How does a binder grip a patch that is greasy in the middle and charged at the edges? Here, tryptophans and an isoleucine lie on beta strands among glutamates and arginines, beside a loop with backbone groups on offer. A partner has to cover the hydrocarbon without stranding a charge away from water.

The target is an Actinomycetota protein containing an Activator of Hsp90 ATPase homologue 1/2-like C-terminal domain, and the binder is a nanobody. All the structures and binding effects here are computed predictions, not measurements.

Target: MSCIKEVLLPVGADDAWEAVTEPEALEEWLADAVELDLREGGSATFVLPDGEERRAIVEEVSPGERWSFWWWTGDAPGSRVTVELAPAIGGTTVRVTEAPVGPWASAAAPLAAPRRTATPGQRPLTIA

Starting nanobody: EVQLVESGGGLVQAGGSLRLSCVASGITLRNNFVAWYRQPPGNERDWVATILREATEYADSVKGRFTVSRDNAKNTLYLQMNSLEPEDTATYYCWDGDYDIWGQGTLVTVSS

Here is the predicted structure of the unmutated complex.
Amino acid sequence: MSCIKEVLLPVGADDAWEAVTEPEALEEWLADAVELDLREGGSATFVLPDGEERRAIVEEVSPGERWSFWWWTGDAPGSRVTVELAPAIGGTTVRVTEAPVGPWASAAAPLAAPRRTATPGQRPLTIA
Amino acid sequence: EVQLVESGGGLVQAGGSLRLSCVASGITLRNNFVAWYRQPPGNERDWVATILREATEYADSVKGRFTVSRDNAKNTLYLQMNSLEPEDTATYYCWDGDYDIWGQGTLVTVSS
């Protein structure tokens, strides 16, 4: 069972790419703490808001366009997460797909790229 | 026609070593996300080790004792198991995450 979320970021592609790849930016929407070696075969660690730690291996990196990784926690098989950018009216569309595997795979958590906050009062996008 | 076939399991005394093989047919393992899992008797499948491209990761319980590797020319995934302990007793499964397929498993029994 896959989970797909799309959001429109009102920014250009370079800023959208930072929002979905820079550890400090990912810490605004994906996880509470992120360590990431953004290259094919690079390692990553995510600490989720509930305290769960996931380990990951980066699979593909196409700068400015898409990247993917496999992540898991404990002894479960985990899932593949793919982040794709596309130009759109008003900014850049970010599409996040999580494809969990096996019967113990949990439903994908809602994922969204946070807004790049340049103006006071703007809220990061969140997904239910 | 897509298959993963594990072999190399058996009975071994604690402290011993075994090397498991997983031969793929109908798919190519190169660059795929592939892993070893194990299912102890009466328990769920537990992750053991993963390889993706050149990166490897291990469960804490096997770090330093187990080594995963891939031979692309033979389309084969290996698990070298050293310093085996009775709690390593399990059926070991090969899994390809890109195709979400499992092998049939090979039983490893570690006696004290």

Numbering runs sequentially along each chain and follows no antibody scheme. Edits always refer to the nanobody, and each mutant is built on the template, the best design so far.

At the outset, the nanobody's F33 and L52 rest on the target's W70, while its W47 and E57 rest on the target's W72. Its R53 and D98 pair with the target's E40 and R80, respectively.

## Mutant 1: R53L+G97F

R53, in CDR2, forms a salt bridge with the target's E40 and a hydrogen bond to the backbone of its E59. G97, in CDR3, has no lasting contact. The predicted effect is reduced binding.

L53 still touches E40 but can make neither polar bond. F97 reaches the target's R80, A99 and V101, which apparently fails to compensate. The starting design remains the template.

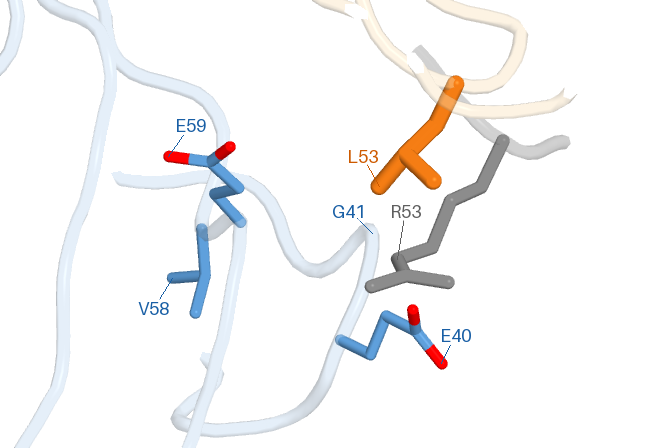
R53L near the target's E40 and E59, with the old side chain gray, the new one orange and target residues blue. Dashes in these pictures mark polar contacts in a single prediction; some don't hold up in repeat predictions, and the text doesn't count them.

## Mutant 2: F33M+D98W

F33, in CDR1, lies against the target's W70, and D98, in CDR3, sits by its R80 and E59. In the model, the edits leave the nanobody far worse at binding.

No reliable complex emerges. Giving up a flat ring and crowding a charged corner with tryptophan are both plausible causes.

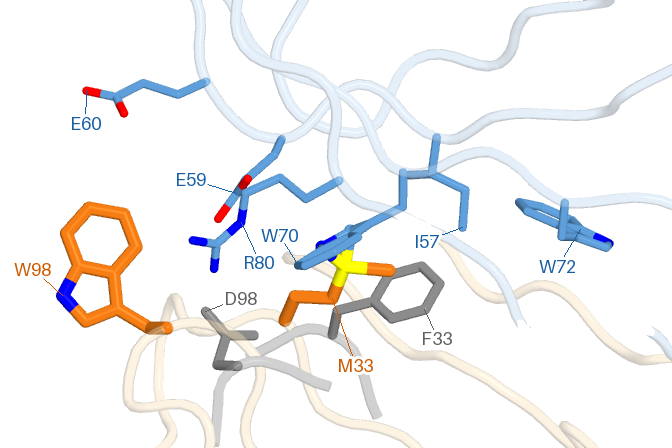
D98W and F33M with the target's E59, W70 and R80.

## Mutant 3: F33W+A59H

F33's ring on the target's W70 grows larger, and A59, a CDR2 residue that grazes the target's D75, becomes histidine. The modelled mutant seems a much weaker binder.

Its placement is uncertain. Either larger side chain may be hard to accommodate.

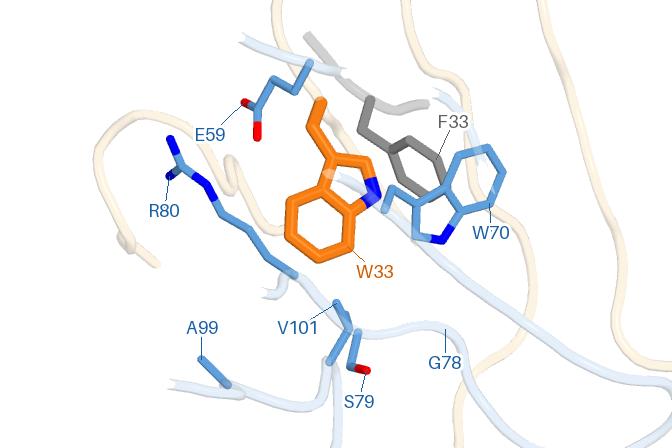
F33W with the target's W70, R80 and V101.

## Mutant 4: Y58F+D98N

Y58, in CDR2, has no stable contact. D98 pairs with the target's R80 but also lies near its like-charged E59. According to the calculations, the edits boost binding.

The nanobody shifts. N98 settles against the target's W70, and F58 makes a backbone hydrogen bond to its R55. Framework residues Y37 and W47 bond to the target's backbone at A76 and G74, though some earlier packing is lost.

Neutral asparagine may help by removing the repulsion from E59, even at the cost of a salt bridge, but the edits are not tested separately. This mutant becomes the template.

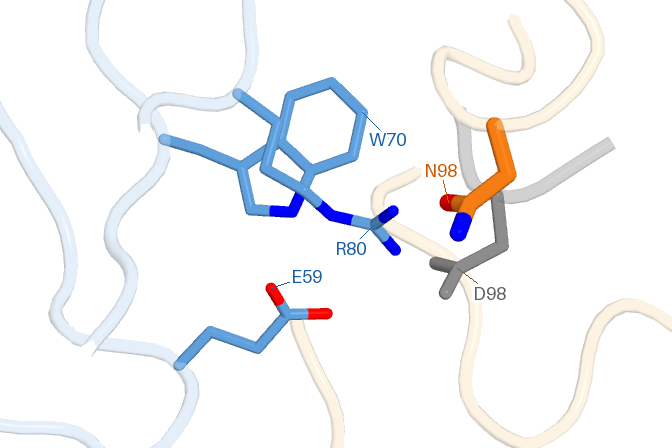
D98N with the target's E59, W70 and R80.

## Mutant 5: L52A+R53L

In the new template, CDR2's L52 nestles against the target's I57 and E59, and R53 bonds to that glutamate's backbone. Against the template, predicted binding is judged far worse.

The model finds no dependable fit. Alanine offers less hydrophobic surface and leucine has no side-chain donor, so neighbouring anchors may fail together.

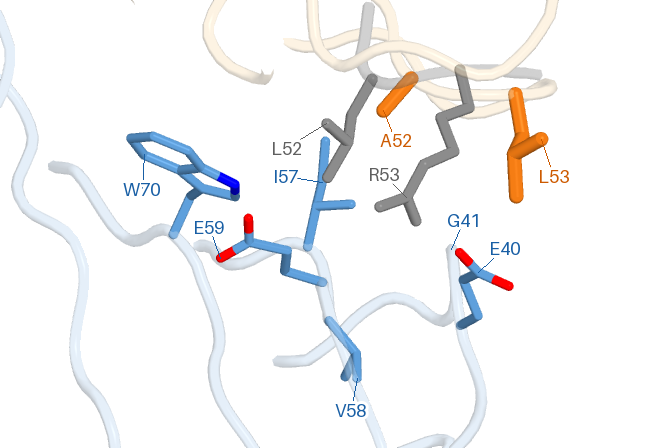
L52A and R53L with the target's E40, I57 and E59.

## Mutant 6: F33Y+R53D

F33 now spans the target's W70 and W72, while R53 holds the backbone of its E59. Predicted engagement falls sharply.

The complex is unresolved. Aspartate would bring negative charge toward the target's E40 and E59, a likely penalty that obscures any effect of tyrosine's hydroxyl.

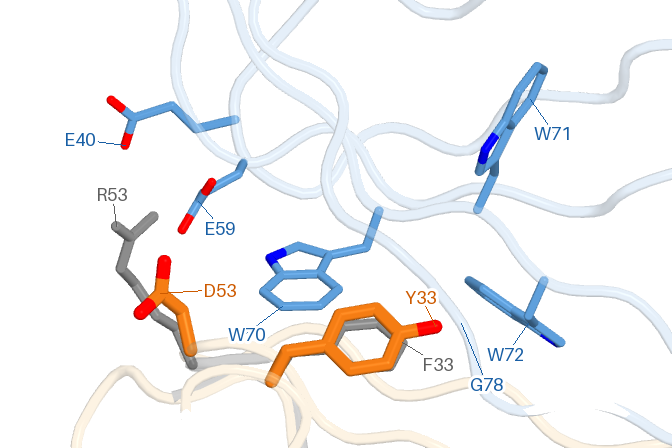
F33Y and R53D, laid onto the template's pose, with the target's E40, E59, W70 and W72.

## Mutant 7: L52E+E57D

L52 touches the target's I57 and E59, and E57, also in CDR2, touches its I57 and W72. The model has this mutant binding far less well.

There is no trustworthy pose to inspect. A carboxylate between an isoleucine and a glutamate would probably suit neither.

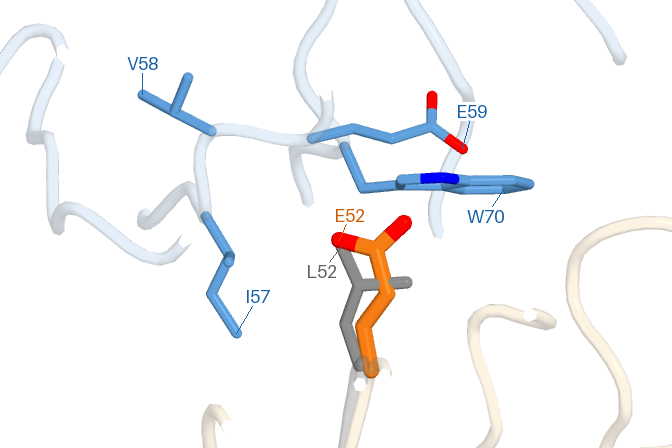
L52E, laid onto the template's pose, with the target's I57, E59 and W70.

## Mutant 8: L52F+E57D

The same positions flanking the target's I57 change, this time with a ring replacing leucine. The modelled mutant seems a weaker binder.

F52 keeps leucine's partners. D57 retains the target's W72 and forms a salt bridge with its R55, but loses I57, suggesting that glutamate's extra methylene is useful. The drop is milder than with L52E+E57D, so position 52 appears to tolerate a hydrophobic ring better than an acid. The template stays.

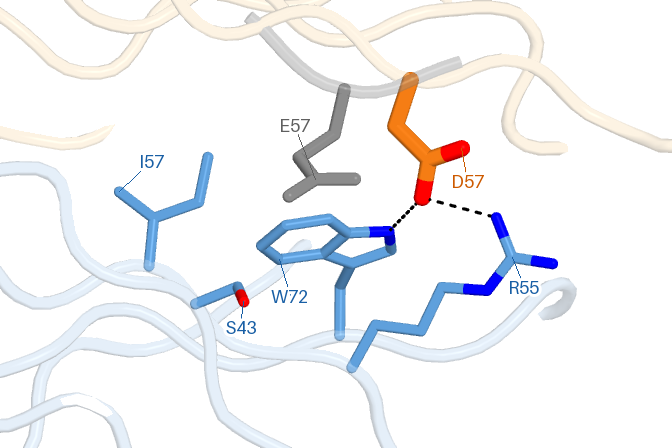
E57D with the target's R55, I57 and W72.

## Mutant 9: F33L+R53N

F33 covers the target's W70 and W72, and R53 reaches the backbone of its E59. The calculations point to severely compromised binding.

No convincing arrangement appears. Leucine lacks an aromatic face, and asparagine lacks arginine's reach and charge. Either could matter.

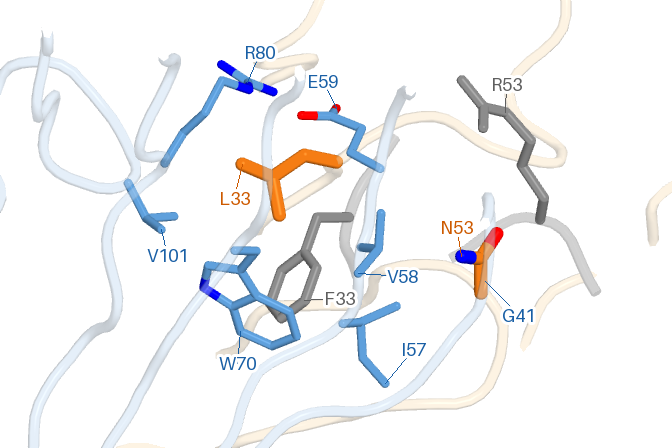
F33L and R53N with the target's E59 and W70.

## Mutant 10: F33M+D100F

F33 sits on the target's tryptophan pair, while D100, in CDR3, only brushes the target's P100. Predicted binding comes out far below the template's.

The nanobody moves. M33 touches the target's W70 and V101 but not W72, and F100 scarcely reaches its R80. The nanobody's Y37 also loses its bond to the target's A76. Methionine may hold the template's orientation less well than a ring does.

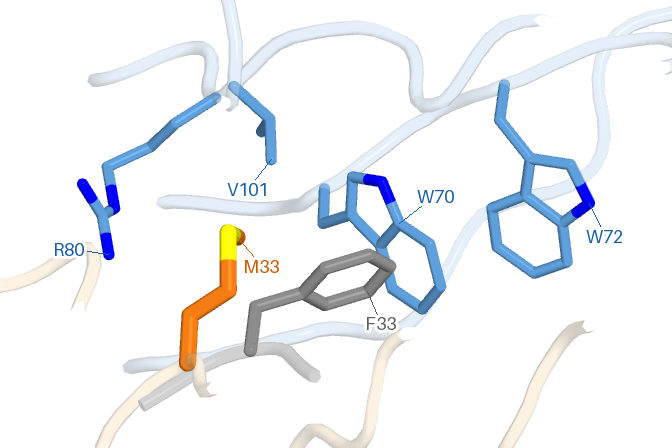
F33M with the target's W70, W72 and V101.

## Mutant 11: F33T+L52Y

F33 contacts the target's W70 and W72, and L52 its I57 and E59. The predicted effect is a steep loss of binding.

The model cannot place the nanobody with confidence. Threonine may cover too little of the tryptophans, and tyrosine may overfill leucine's spot.

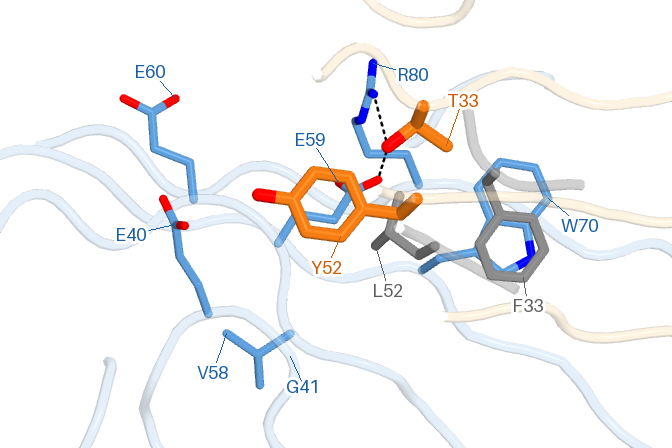
L52Y and F33T with the target's E59 and W70.

## Mutant 12: F33L+T50Y

Both F33 and CDR2's T50 lean on the target's W72. In the model, these edits make a much poorer binder.

With no settled pose, the reason is a guess: a bulky ring at 50 may not stand in for the one removed at 33.

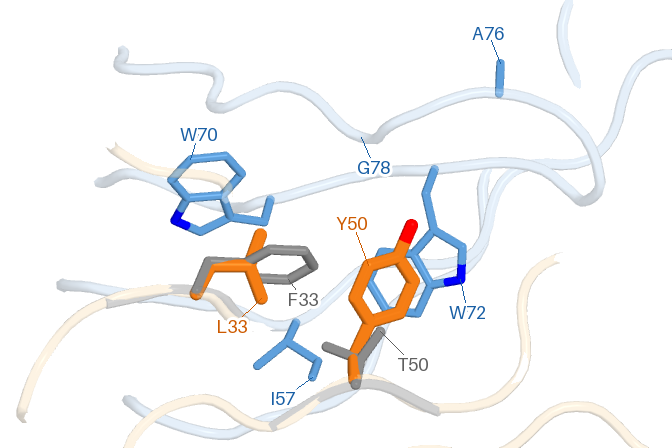
T50Y and F33L, laid onto the template's pose, with the target's I57, W70 and W72.

## Mutant 13: E57D+G97W

E57 lies along the target's I57 and W72, while G97 just skims its W70. The modelled mutant looks far weaker.

Its binding geometry is unclear. Since E57D still allows a defined complex in mutant 8, suspicion falls on tryptophan, which adds bulk and removes glycine's backbone freedom.

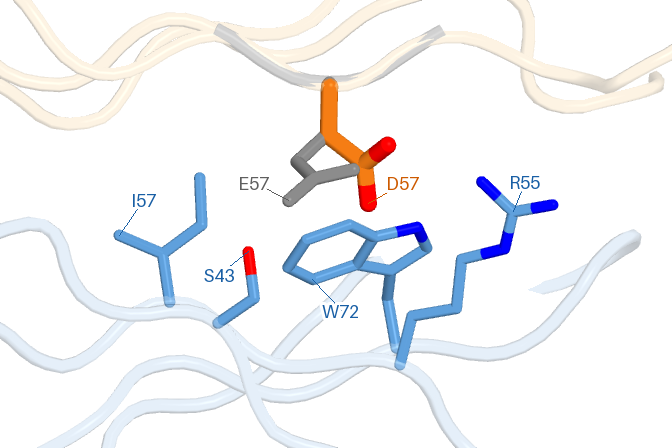
E57D, laid onto the template's pose, with the target's R55, I57 and W72.

## Mutant 14: F58L+G97K

F58 bonds through its backbone to the target's R55, and G97 sits at the edge of its W70. The calculations indicate a large loss of binding.

No clear complex forms. Leucine could in principle keep a backbone bond, so the contacts explain little, though lysine might be repelled by the target's R80.

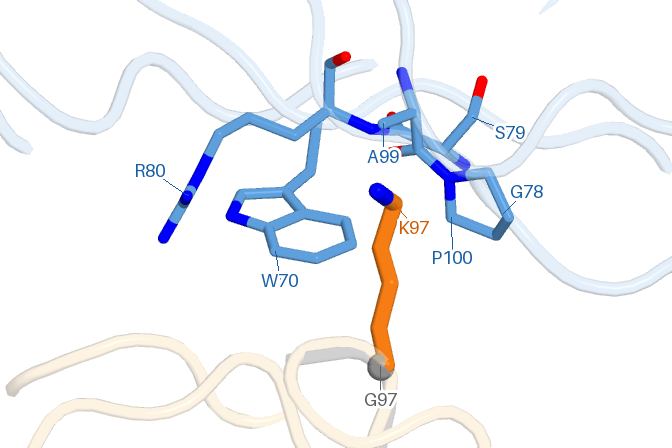
G97K, laid onto the template's pose, with the target's W70 and R80.

## Mutant 15: F33L+F58Y

F33 gives up its ring on the target's tryptophans, and F58, bonded to the target's R55, reverts to tyrosine. Predicted binding is judged much worse.

The pose is again unreliable. F33L has fared badly with every partner edit, which hints that the ring matters, although the reversion may contribute.

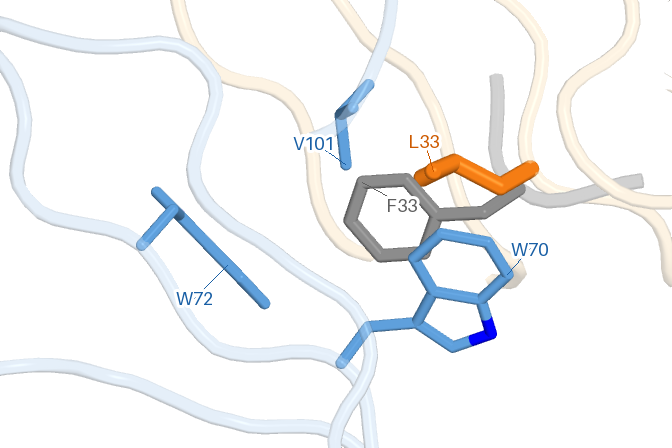
F33L with the target's W70, W72 and V101.

## Mutant 16: F58Y+G97F

The same reversion near the target's R55 joins a ring in place of G97, beside its W70. Predicted engagement is greatly reduced.

The nanobody finds no definite seat. G97F has a defined pose in mutant 1, so the shifted template may leave less room, or the restored hydroxyl may be costly.

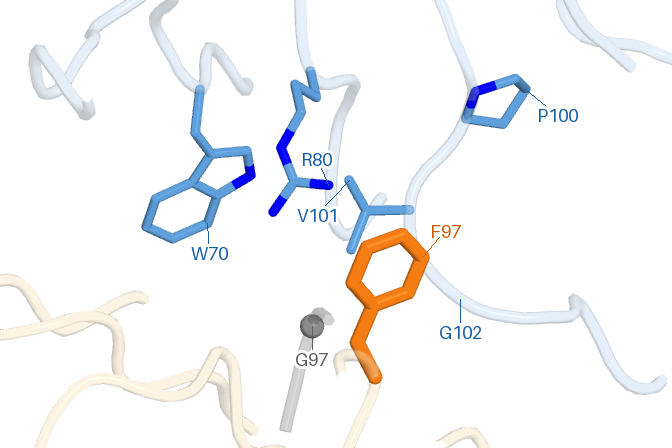
G97F with the target's W70, R80 and V101.

## Mutant 17: L52F+E57Y

L52 and E57 both touch the target's I57. In the model, replacing them with rings leaves binding far worse.

The fit is indeterminate. Mutant 8 shares F52 and loses less, so tyrosine seems a poorer choice than aspartate at 57, perhaps because it is bulky and cannot form a salt bridge with the target's R55.

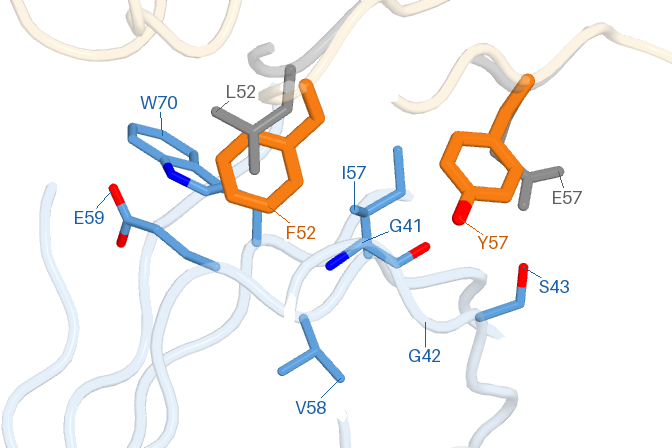
E57Y and L52F, laid onto the template's pose, with the target's I57, E59 and W70.

## Mutant 18: T50I+L52I

T50 meets the target's W72, and L52 its I57 and E59. The modelled mutant appears to bind far more weakly.

No credible pose supports an explanation. Isoleucine is larger than threonine and branches closer to the backbone than leucine, so shape may be the trouble at either position.

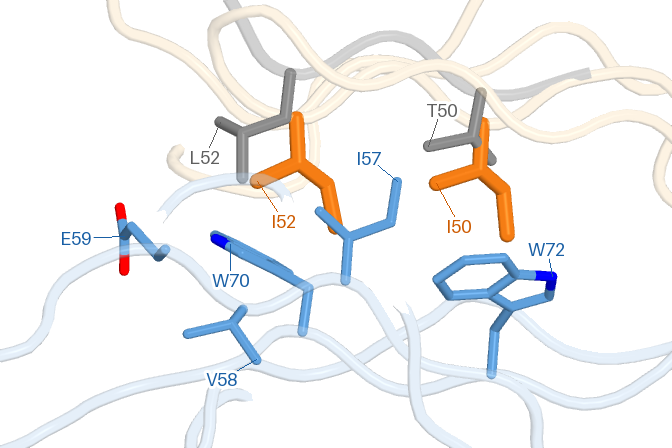
L52I and T50I, laid onto the template's pose, with the target's I57, E59 and W72.

## Mutant 19: T50V+Y99N

T50 rests against the target's W72, while Y99, in CDR3, has no persistent contact. The calculations indicate improved binding.

V50 stays on W72, and N99 remains out of steady contact. The nanobody's R45 gains a hydrogen bond to the backbone of the target's D75, and its D46 and W47 gain contacts with the target's G74 and T73. Its Y37 loses packing against the target's A76.

Valine swaps threonine's hydroxyl for a methyl at nearly the same size, which should suit a tryptophan neighbour. An indirect contribution from Y99N is also possible. Both edits are kept.

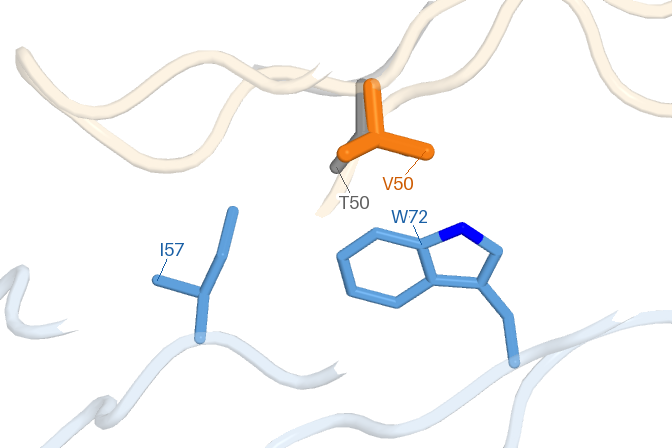
T50V with the target's I57 and W72.

## What this target wants

The best design is mutant 19, which carries T50V+Y58F+D98N+Y99N and is predicted to bind far better than the start, with a confidently modelled interface.

Final nanobody: EVQLVESGGGLVQAGGSLRLSCVASGITLRNNFVAWYRQPPGNERDWVAVILREATEFADSVKGRFTVSRDNAKNTLYLQMNSLEPEDTATYYCWDGNNDIWGQGTLVTVSS

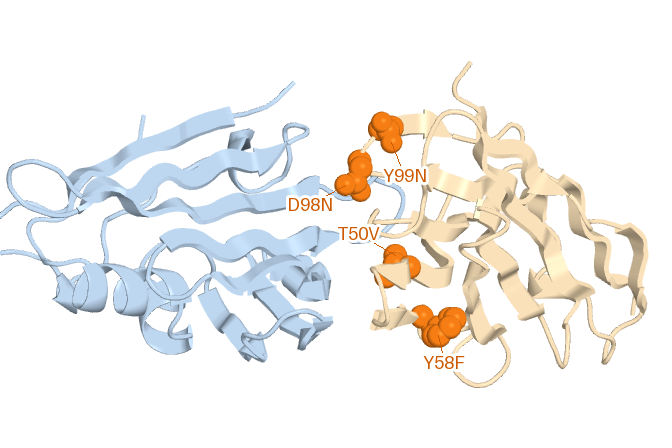
The whole final complex, with the target pale blue, the nanobody pale orange and side chains that differ from the start as orange spheres.

The predictions favor closely fitted cover for the target's W70, W72 and I57: phenylalanine at nanobody position 33, compact valine at 50, leucine at 52 and neutral asparagine at 98. Phenylalanine at 58 and asparagine at 99 accompany the gains, although neither touches the target clearly through its side chain.

At the rim, they favor complementary charge. The nanobody's R53 pairs with the target's E40 and bonds to the backbone of its E59, while the nanobody's E57 and D60 pair with the target's R55. Framework residues Y37, R45 and W47 hold the backbone of the target's loop from G74 to A76, and the nanobody's W95 and W102 cover the target's P77.

The predictions argue against acids facing the target's E40 and E59, replacing the nanobody's F33, and large side chains at its positions 50 and 97. Because every mutant carries paired edits, these preferences are inferences from combinations.